Mutations in a minibinder against a Chitinophaga DUF3347 protein

The target is a DUF3347 domain-containing protein from Chitinophaga.

Target sequence: MKQWILPAALMALAACGGNAPKQADATKPEDTTATVTTAAAATVSLKNDALNAVLEHYEKLTEALVKGDVSGAKVAAAAIEVGAPAADASGKLAESAKAIGAAADINAQRVAYSSLNDSFIGLVKASGMNSGELHVEFCPMAFDNKGGRWISKSKDIRNPYFGDEMLTCGTVEETVK

Starting binder sequence: QPTLEDIEEQIRNYLKHKEYGEKNLRRAKEEVENGEGDLEEYLKILRRFNEYMKQQAEKIIRSQEEYIEQLKSQ

Predicted structure:
Amino acid sequence: MKQWILPAALMALAACGGNAPKQADATKPEDTTATVTTAAAATVSLKNDALNAVLEHYEKLTEALVKGDVSGAKVAAAAIEVGAPAADASGKLAESAKAIGAAADINAQRVAYSSLNDSFIGLVKASGMNSGELHVEFCPMAFDNKGGRWISKSKDIRNPYFGDEMLTCGTVEETVK
Amino acid sequence: QPTLEDIEEQIRNYLKHKEYGEKNLRRAKEEVENGEGDLEEYLKILRRFNEYMKQQAEKIIRSQEEYIEQLKSQ
């Protein structure tokens, strides 16, 4: 028959005592879960390695703008500015990142972010993907209905131009594969 | 799968987006009428707003259809 009972008894053991939740602190169970989750999800990887480094900080920038976090956006933009020369010989990506860092408030940051997206989305599309996909998203009401774009790993809309004011404003305009 | 709460939230967001966009459209229209705005730009913004609102309404209808189908399968 089977050793399944052994794993169940192991789970009961992990639940005992005050310090037993170290395992409920999820080091071991989440190792297994994290491994499966990582293996099941397509990892986003661009063919241009310098853009992969920029993308990491770009995602932090987008999240900071969703939260209205001026300081977080400046930090992420500074990292993009450092990485941009390797990814973009034109200098436009670095220039837009610098403008986000110099901006006085969240609204000025979002204006410069829109310009950054014009450059970054173009670079992503020119690079192409090794794996995974990225979604170009669009909110028609940004900037008094002039519209604003961004790019994300998720089809779920979390709007960086409005944050909580209109978090779900947007649609997937294009998927880069 | 959408829940009834998900559909209700989509409707609230639809109405909120509609109100926000219509307010901006009124201002843009007034600027054109006053000679301070560009008619071609106003018409582009109007078309994009209408297409977006259509897409959002279609998303809500799809969510309603999925919810009804889920109920039929219970």

All structures and effects described here are computed, and none has been confirmed by experiment.

Trial 1 applies E41K+I45D+R48E+Y52S to the starting binder, the initial reference, and predicted affinity decreases sharply. No reliable pose emerges. In the binder's second helix, Ile45 originally rests against target Asn145, Arg48 against target Phe138, and Tyr52 against target Pro140, Met141 and Gly170. Shortening all three side chains probably removes much of this packing.

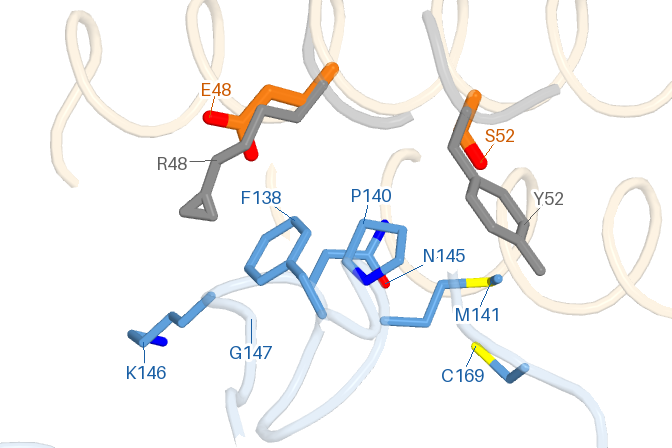
Y52S and R48E on the reference pose near target Phe138, Pro140 and Met141, with old side chains gray, new ones orange and target residues blue. Only one of the repeated predictions is pictured each time, with dashes for its possible hydrogen bonds; the text counts only contacts that most of the models share.

Trial 2, N13D+H17M+Y52Q, is predicted to be very damaging. It changes binder Asn13, which hydrogen-bonds to target Thr168, and His17, which lies against target Met141, Met166 and Cys169, both in the first helix. Tyr52 also loses its ring. The new contacts cannot be placed reliably.

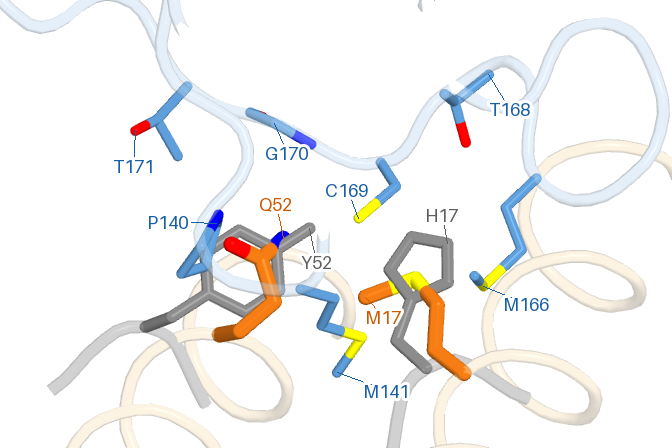
Y52Q and H17M near target Pro140, Met141 and Met166.

In trial 3, E9R+H17M+Y52Q is expected to hurt greatly, again leaving the pose uncertain. Binder Glu9 has no stable contact to lose, so the shared replacement of His17 and Tyr52 seems the likelier cause in this background.

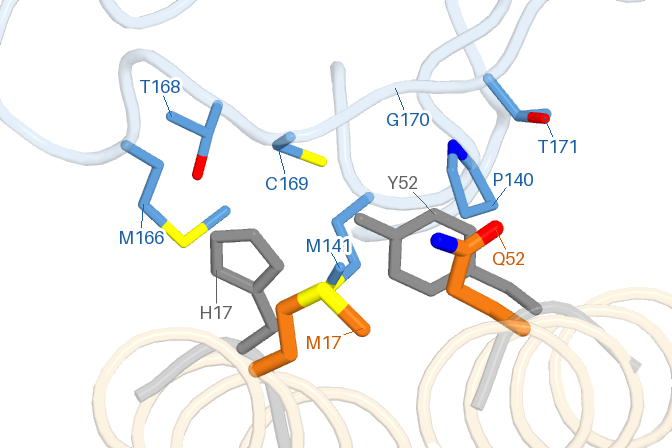
Y52Q and H17M on the reference pose near target Met141, Cys169 and Gly170.

Trial 4, Y20V+I45Y+Y52L, is predicted to impair binding. Binder Val20 keeps target Met141 and Met166 but no longer reaches Phe162. The pose shifts, with binder Tyr45 extending to target Pro140 and Met141, while Leu52 gives up Met141 and the hydrogen bond to the target's Gly170 backbone. The added packing apparently fails to offset the losses.

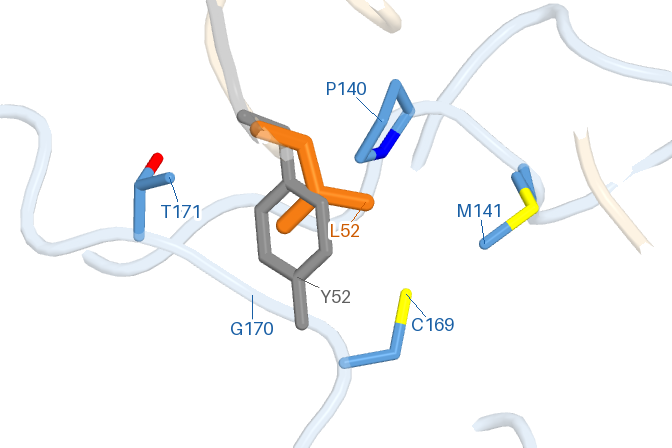
Y52L beside target Pro140, Cys169, Gly170 and Thr171.

With Q10E+N13D+I45Q+I61K in trial 5, predicted affinity increases, and the variant becomes the reference. Binder Asp13 retains the hydrogen bond to target Thr168, and Gln45 still lies against target Asn145, a polar neighbor that may suit an amide. Binder positions 10 and 61 make no lasting contact. Elsewhere, binder Gln55 gains a hydrogen bond to target Thr171, although Arg48 approaches the like-charged target Arg149. No single mutation can be credited.

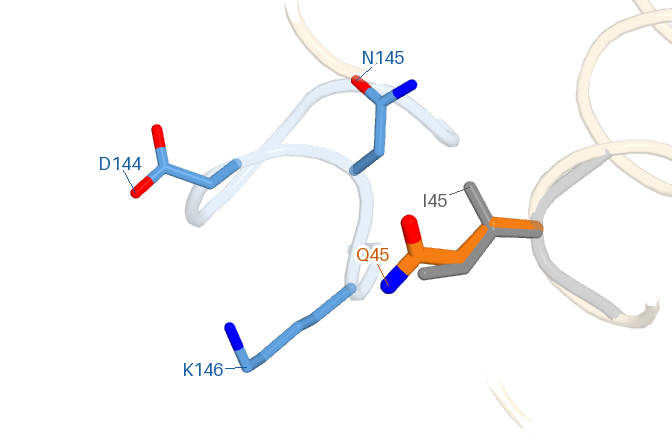
I45Q beside target Asp144, Asn145 and Lys146.

Trial 6 tests H17Y+Y20W+L25N+R27H, and the predicted effect is negative. Binder Tyr17 adds hydrogen bonding to target Thr168, Asn25 bonds to target Asn145, and Trp20 keeps the packing partners of Tyr20. However, replacing binder Arg27 removes a salt bridge to target Asp144, and the shifted pose loses the bond from binder Gln55 to target Thr171. These losses may outweigh the new bonds.

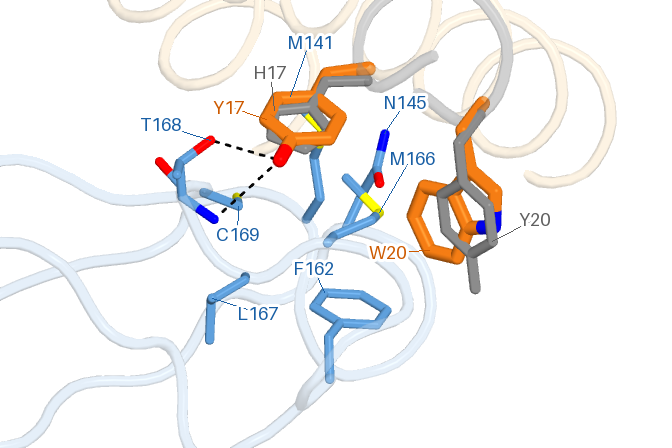
H17Y and Y20W near target Met141, Phe162, Met166 and Thr168.

Trial 7 repeats E9R+H17M+Y52Q on the current reference and is predicted to improve binding, so it is carried forward. Binder Arg9 now hydrogen-bonds to the backbone of target Asp164 and lies along Leu167 and Thr168. Binder Met17 fits against the sulfur-containing target Met141, Met166 and Cys169, while Gln52 keeps most of the tyrosine's packing without its hydrogen bond. In the shifted pose, binder Asp13 bonds to the backbone of target Leu167 and Thr168, a role well suited to a carboxylate. The contrast with trial 3 shows that these mutations depend on something introduced in trial 5. Trial 2 suggests that Asp13 is insufficient without other changes.

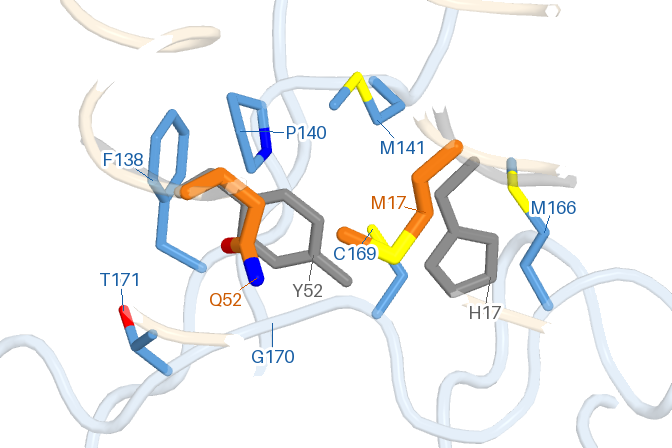
Y52Q and H17M among target Pro140, Met141, Met166 and Cys169.

In trial 8, M17L+E51S+Q52E is expected to hurt severely, and no dependable pose results. Binder Glu51 has no regular partner. Branched Leu17 may fit the target's Met141 and Met166 less well than flexible methionine, and Glu52 would bring charge against target Pro140 and Met141.

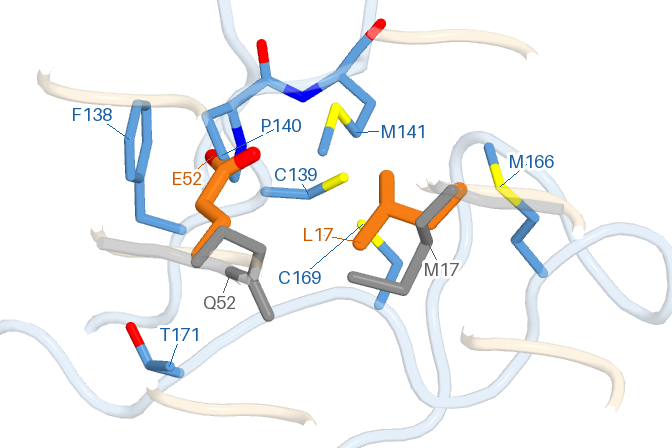
Q52E and M17L on the reference pose near target Pro140, Met141 and Met166.

Predicted affinity falls steeply with D13E+E51R+K59E in trial 9. The complex is too uncertain to inspect, but the longer binder Glu13 may misplace the carboxylate that meets the target backbone at Leu167 and Thr168. Binder Lys59 also loses the amine that bonds to the Thr168 backbone.

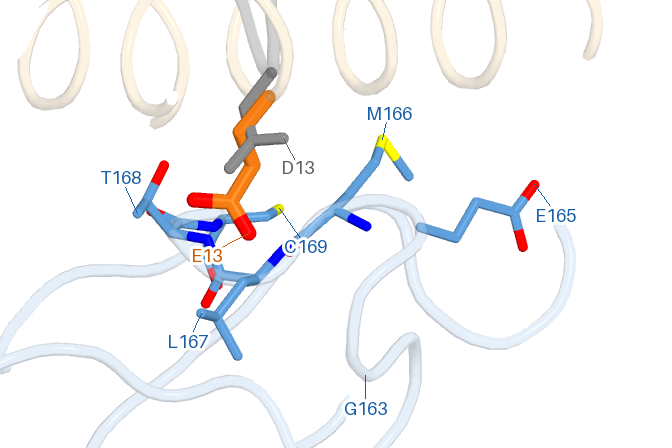
D13E on the reference pose near target Met166, Leu167 and Thr168.

Trial 10, E10L+M17S+Q56R+K59R, has a strongly negative predicted effect and yields no trustworthy pose. Serine at binder position 17 is probably too small and polar to cover target Met141, Met166 and Cys169. The other mutations all alter residues near target Thr168, including its hydrogen-bond partners, binder Gln56 and Lys59.

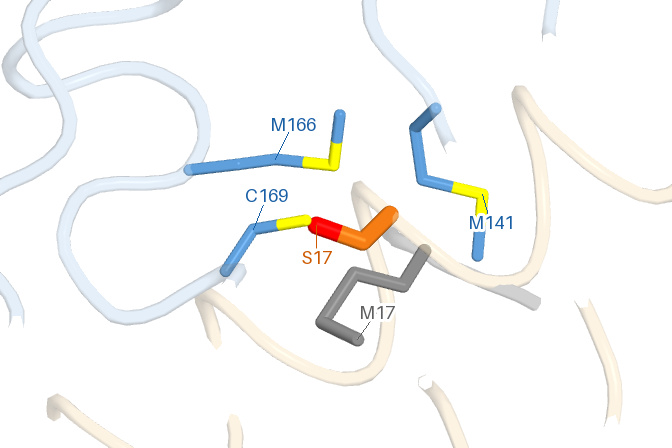
M17S on the reference pose near target Met141, Met166 and Cys169.

For trial 11, E10V+D13R+E51I+K59E is predicted to be highly damaging, with the binder's placement unresolved. Binder Arg13 substitutes a long hydrogen-bond donor for a short acceptor at the target's Leu167 and Thr168 backbone. K59E recurs from trial 9, so its effect cannot be separated from that of losing Asp13.

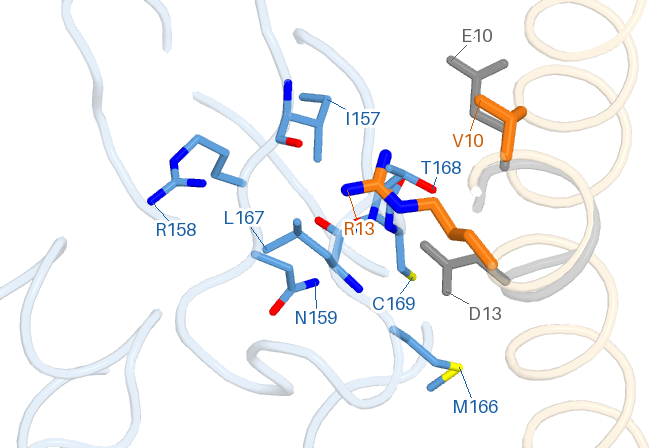
D13R and E10V on the reference pose near target Met166, Leu167 and Thr168.

Trial 12, K44L+L46K+Q56M, is predicted to impair binding greatly. Binder Met56 only grazes target Thr168, where Gln56 forms a hydrogen bond. The pose moves, separating binder Gly21 from target Asn145 and binder Gln52 from target Met141. Binder positions 44 and 46 lack stable target contacts, although Lys46 could disturb the binder's own packing.

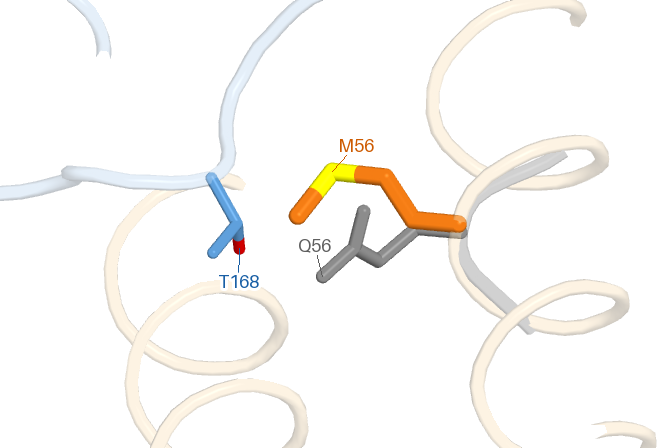
Q56M beside target Thr168.

In trial 13, R9W+R12V+D13N sharply decreases predicted affinity, and no credible pose is found. It removes binder Arg9 and Arg12, both bonded to the backbone of target Asp164. Binder Asn13 preserves the size of aspartate but not its charge, which may further weaken the hold on this target loop.

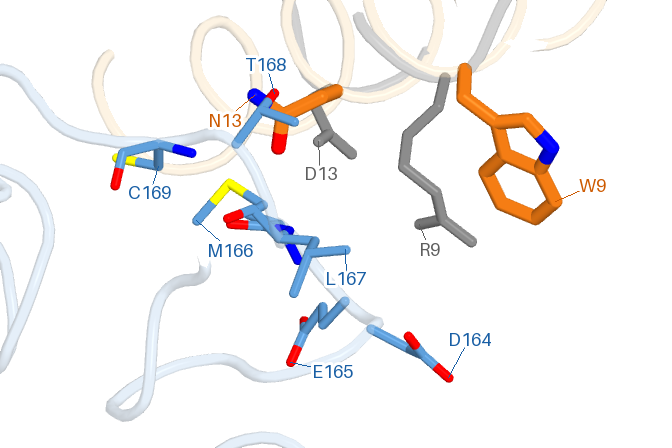
D13N and R9W on the reference pose near target Asp164, Leu167 and Thr168.

Trial 14, R9E+I11V+M17E+K44I, is expected to hurt substantially. The pose is undetermined, but binder Glu9 would face the acidic target Asp164, and Glu17 would put charge on the nonpolar patch around target Met141. Binder positions 11 and 44 have no persistent target contact in the reference.

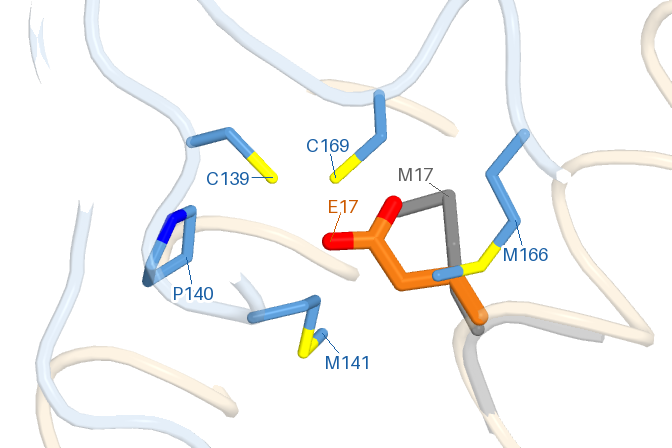
M17E on the reference pose near target Met141, Met166 and Cys169.

Trial 15, L15K+K44L+S63D, is predicted to be advantageous and becomes the reference. None of these binder positions consistently touches the target before or after, so the contacts do not explain the gain. The pose shifts and binder Lys59 loses its bond to target Thr168, suggesting that this bond is dispensable. K44L is also unlikely to explain trial 12 by itself.

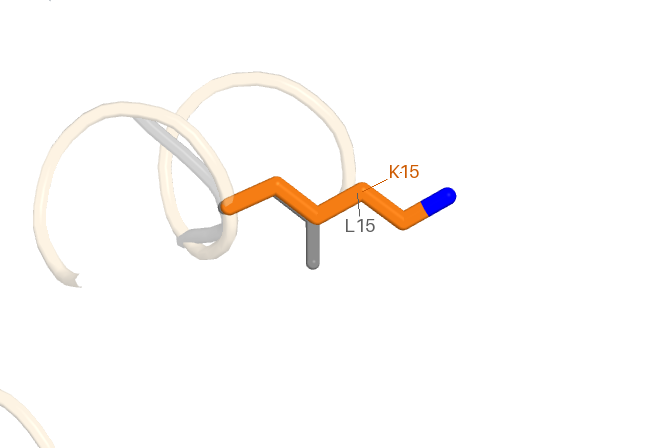
L15K, with no target residue close enough to be drawn.

With D13L+G21S+Q52G+Q55A in trial 16, the predicted effect is strongly negative. Binder Leu13 touches target Met166 and Thr168 but cannot make the hydrogen bonds of aspartate. Binder Ser21 bonds to target Asn145, but Gly52 and Ala55 scarcely reach target Pro140, Met141 and Thr171. As the pose moves, binder Arg9 loses a salt bridge to target Asp164, so both helices appear to lose support.

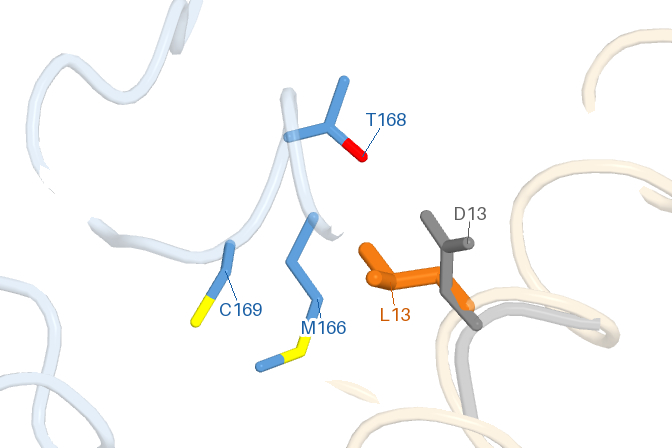
D13L beside target Met166, Thr168 and Cys169.

Trial 17, L25Y+E41Q+Q45W+Q56Y, is predicted to be severely damaging and gives no reliable complex. Rings at binder positions 25 and 45 may crowd target Asn145, while Tyr56 replaces the amide that bonds to target Thr168.

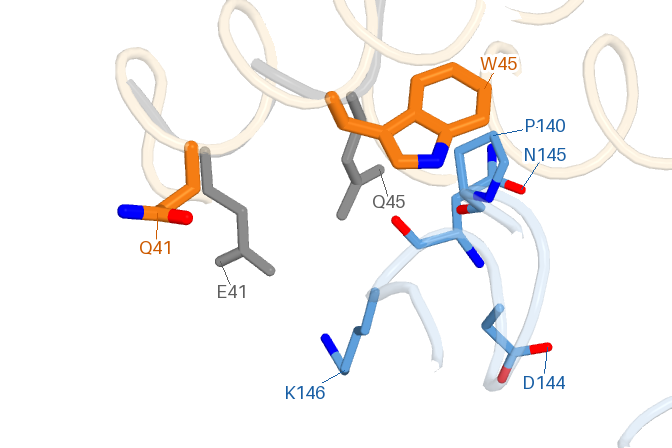
Q45W and E41Q on the reference pose near target Asp144, Asn145 and Lys146.

The best design is that of trial 15, which retains the mutations of trials 5 and 7. It has a confidently modelled interface and is predicted to bind far better than the starting binder.

Final binder sequence: QPTLEDIEREIRDYKKMKEYGEKNLRRAKEEVENGEGDLEEYLLQLRRFNEQMKQQAEKIKRDQEEYIEQLKSQ

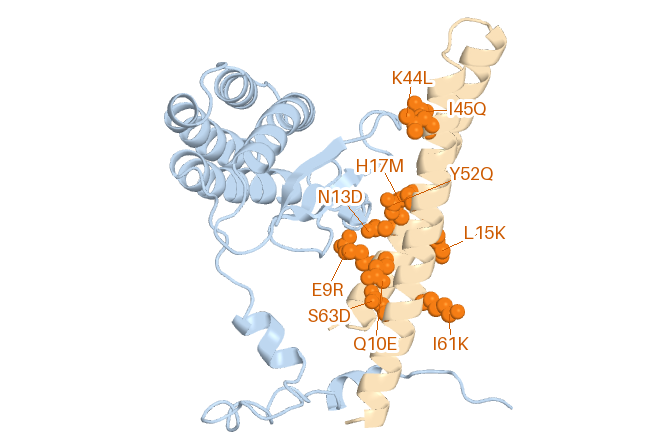
The final complex, with the target pale blue, the binder pale orange and side chains that differ from the start as orange spheres.

The predictions favor a binder that covers the target's nonpolar patch and hydrogen-bonds to its edges. In the first helix, this means flexible Met17 and aromatic Tyr20 over target Met141 and Met166, short acidic Asp13 at the target's Leu167 and Thr168 backbone, and basic Arg9 beside target Asp164. Binder Gly21 and Asn24 meet target Asn145. In the second helix, binder Arg48 and Phe49 lie against target Phe138 and Met141, respectively. Neutral glutamines at binder positions 45, 52, 55 and 56 meet target Asn145, Pro140, Thr171 and Thr168, in that order.

The predictions disfavor variants that replace binder Asp13 or Arg9, put acidic or very small residues at 17 or 52, add large rings at 45, or remove the amide at 56. These preferences are inferred from combined mutations and depend on context: Arg9, Met17 and Gln52 are expected to help together only once the mutations of trial 5 are present.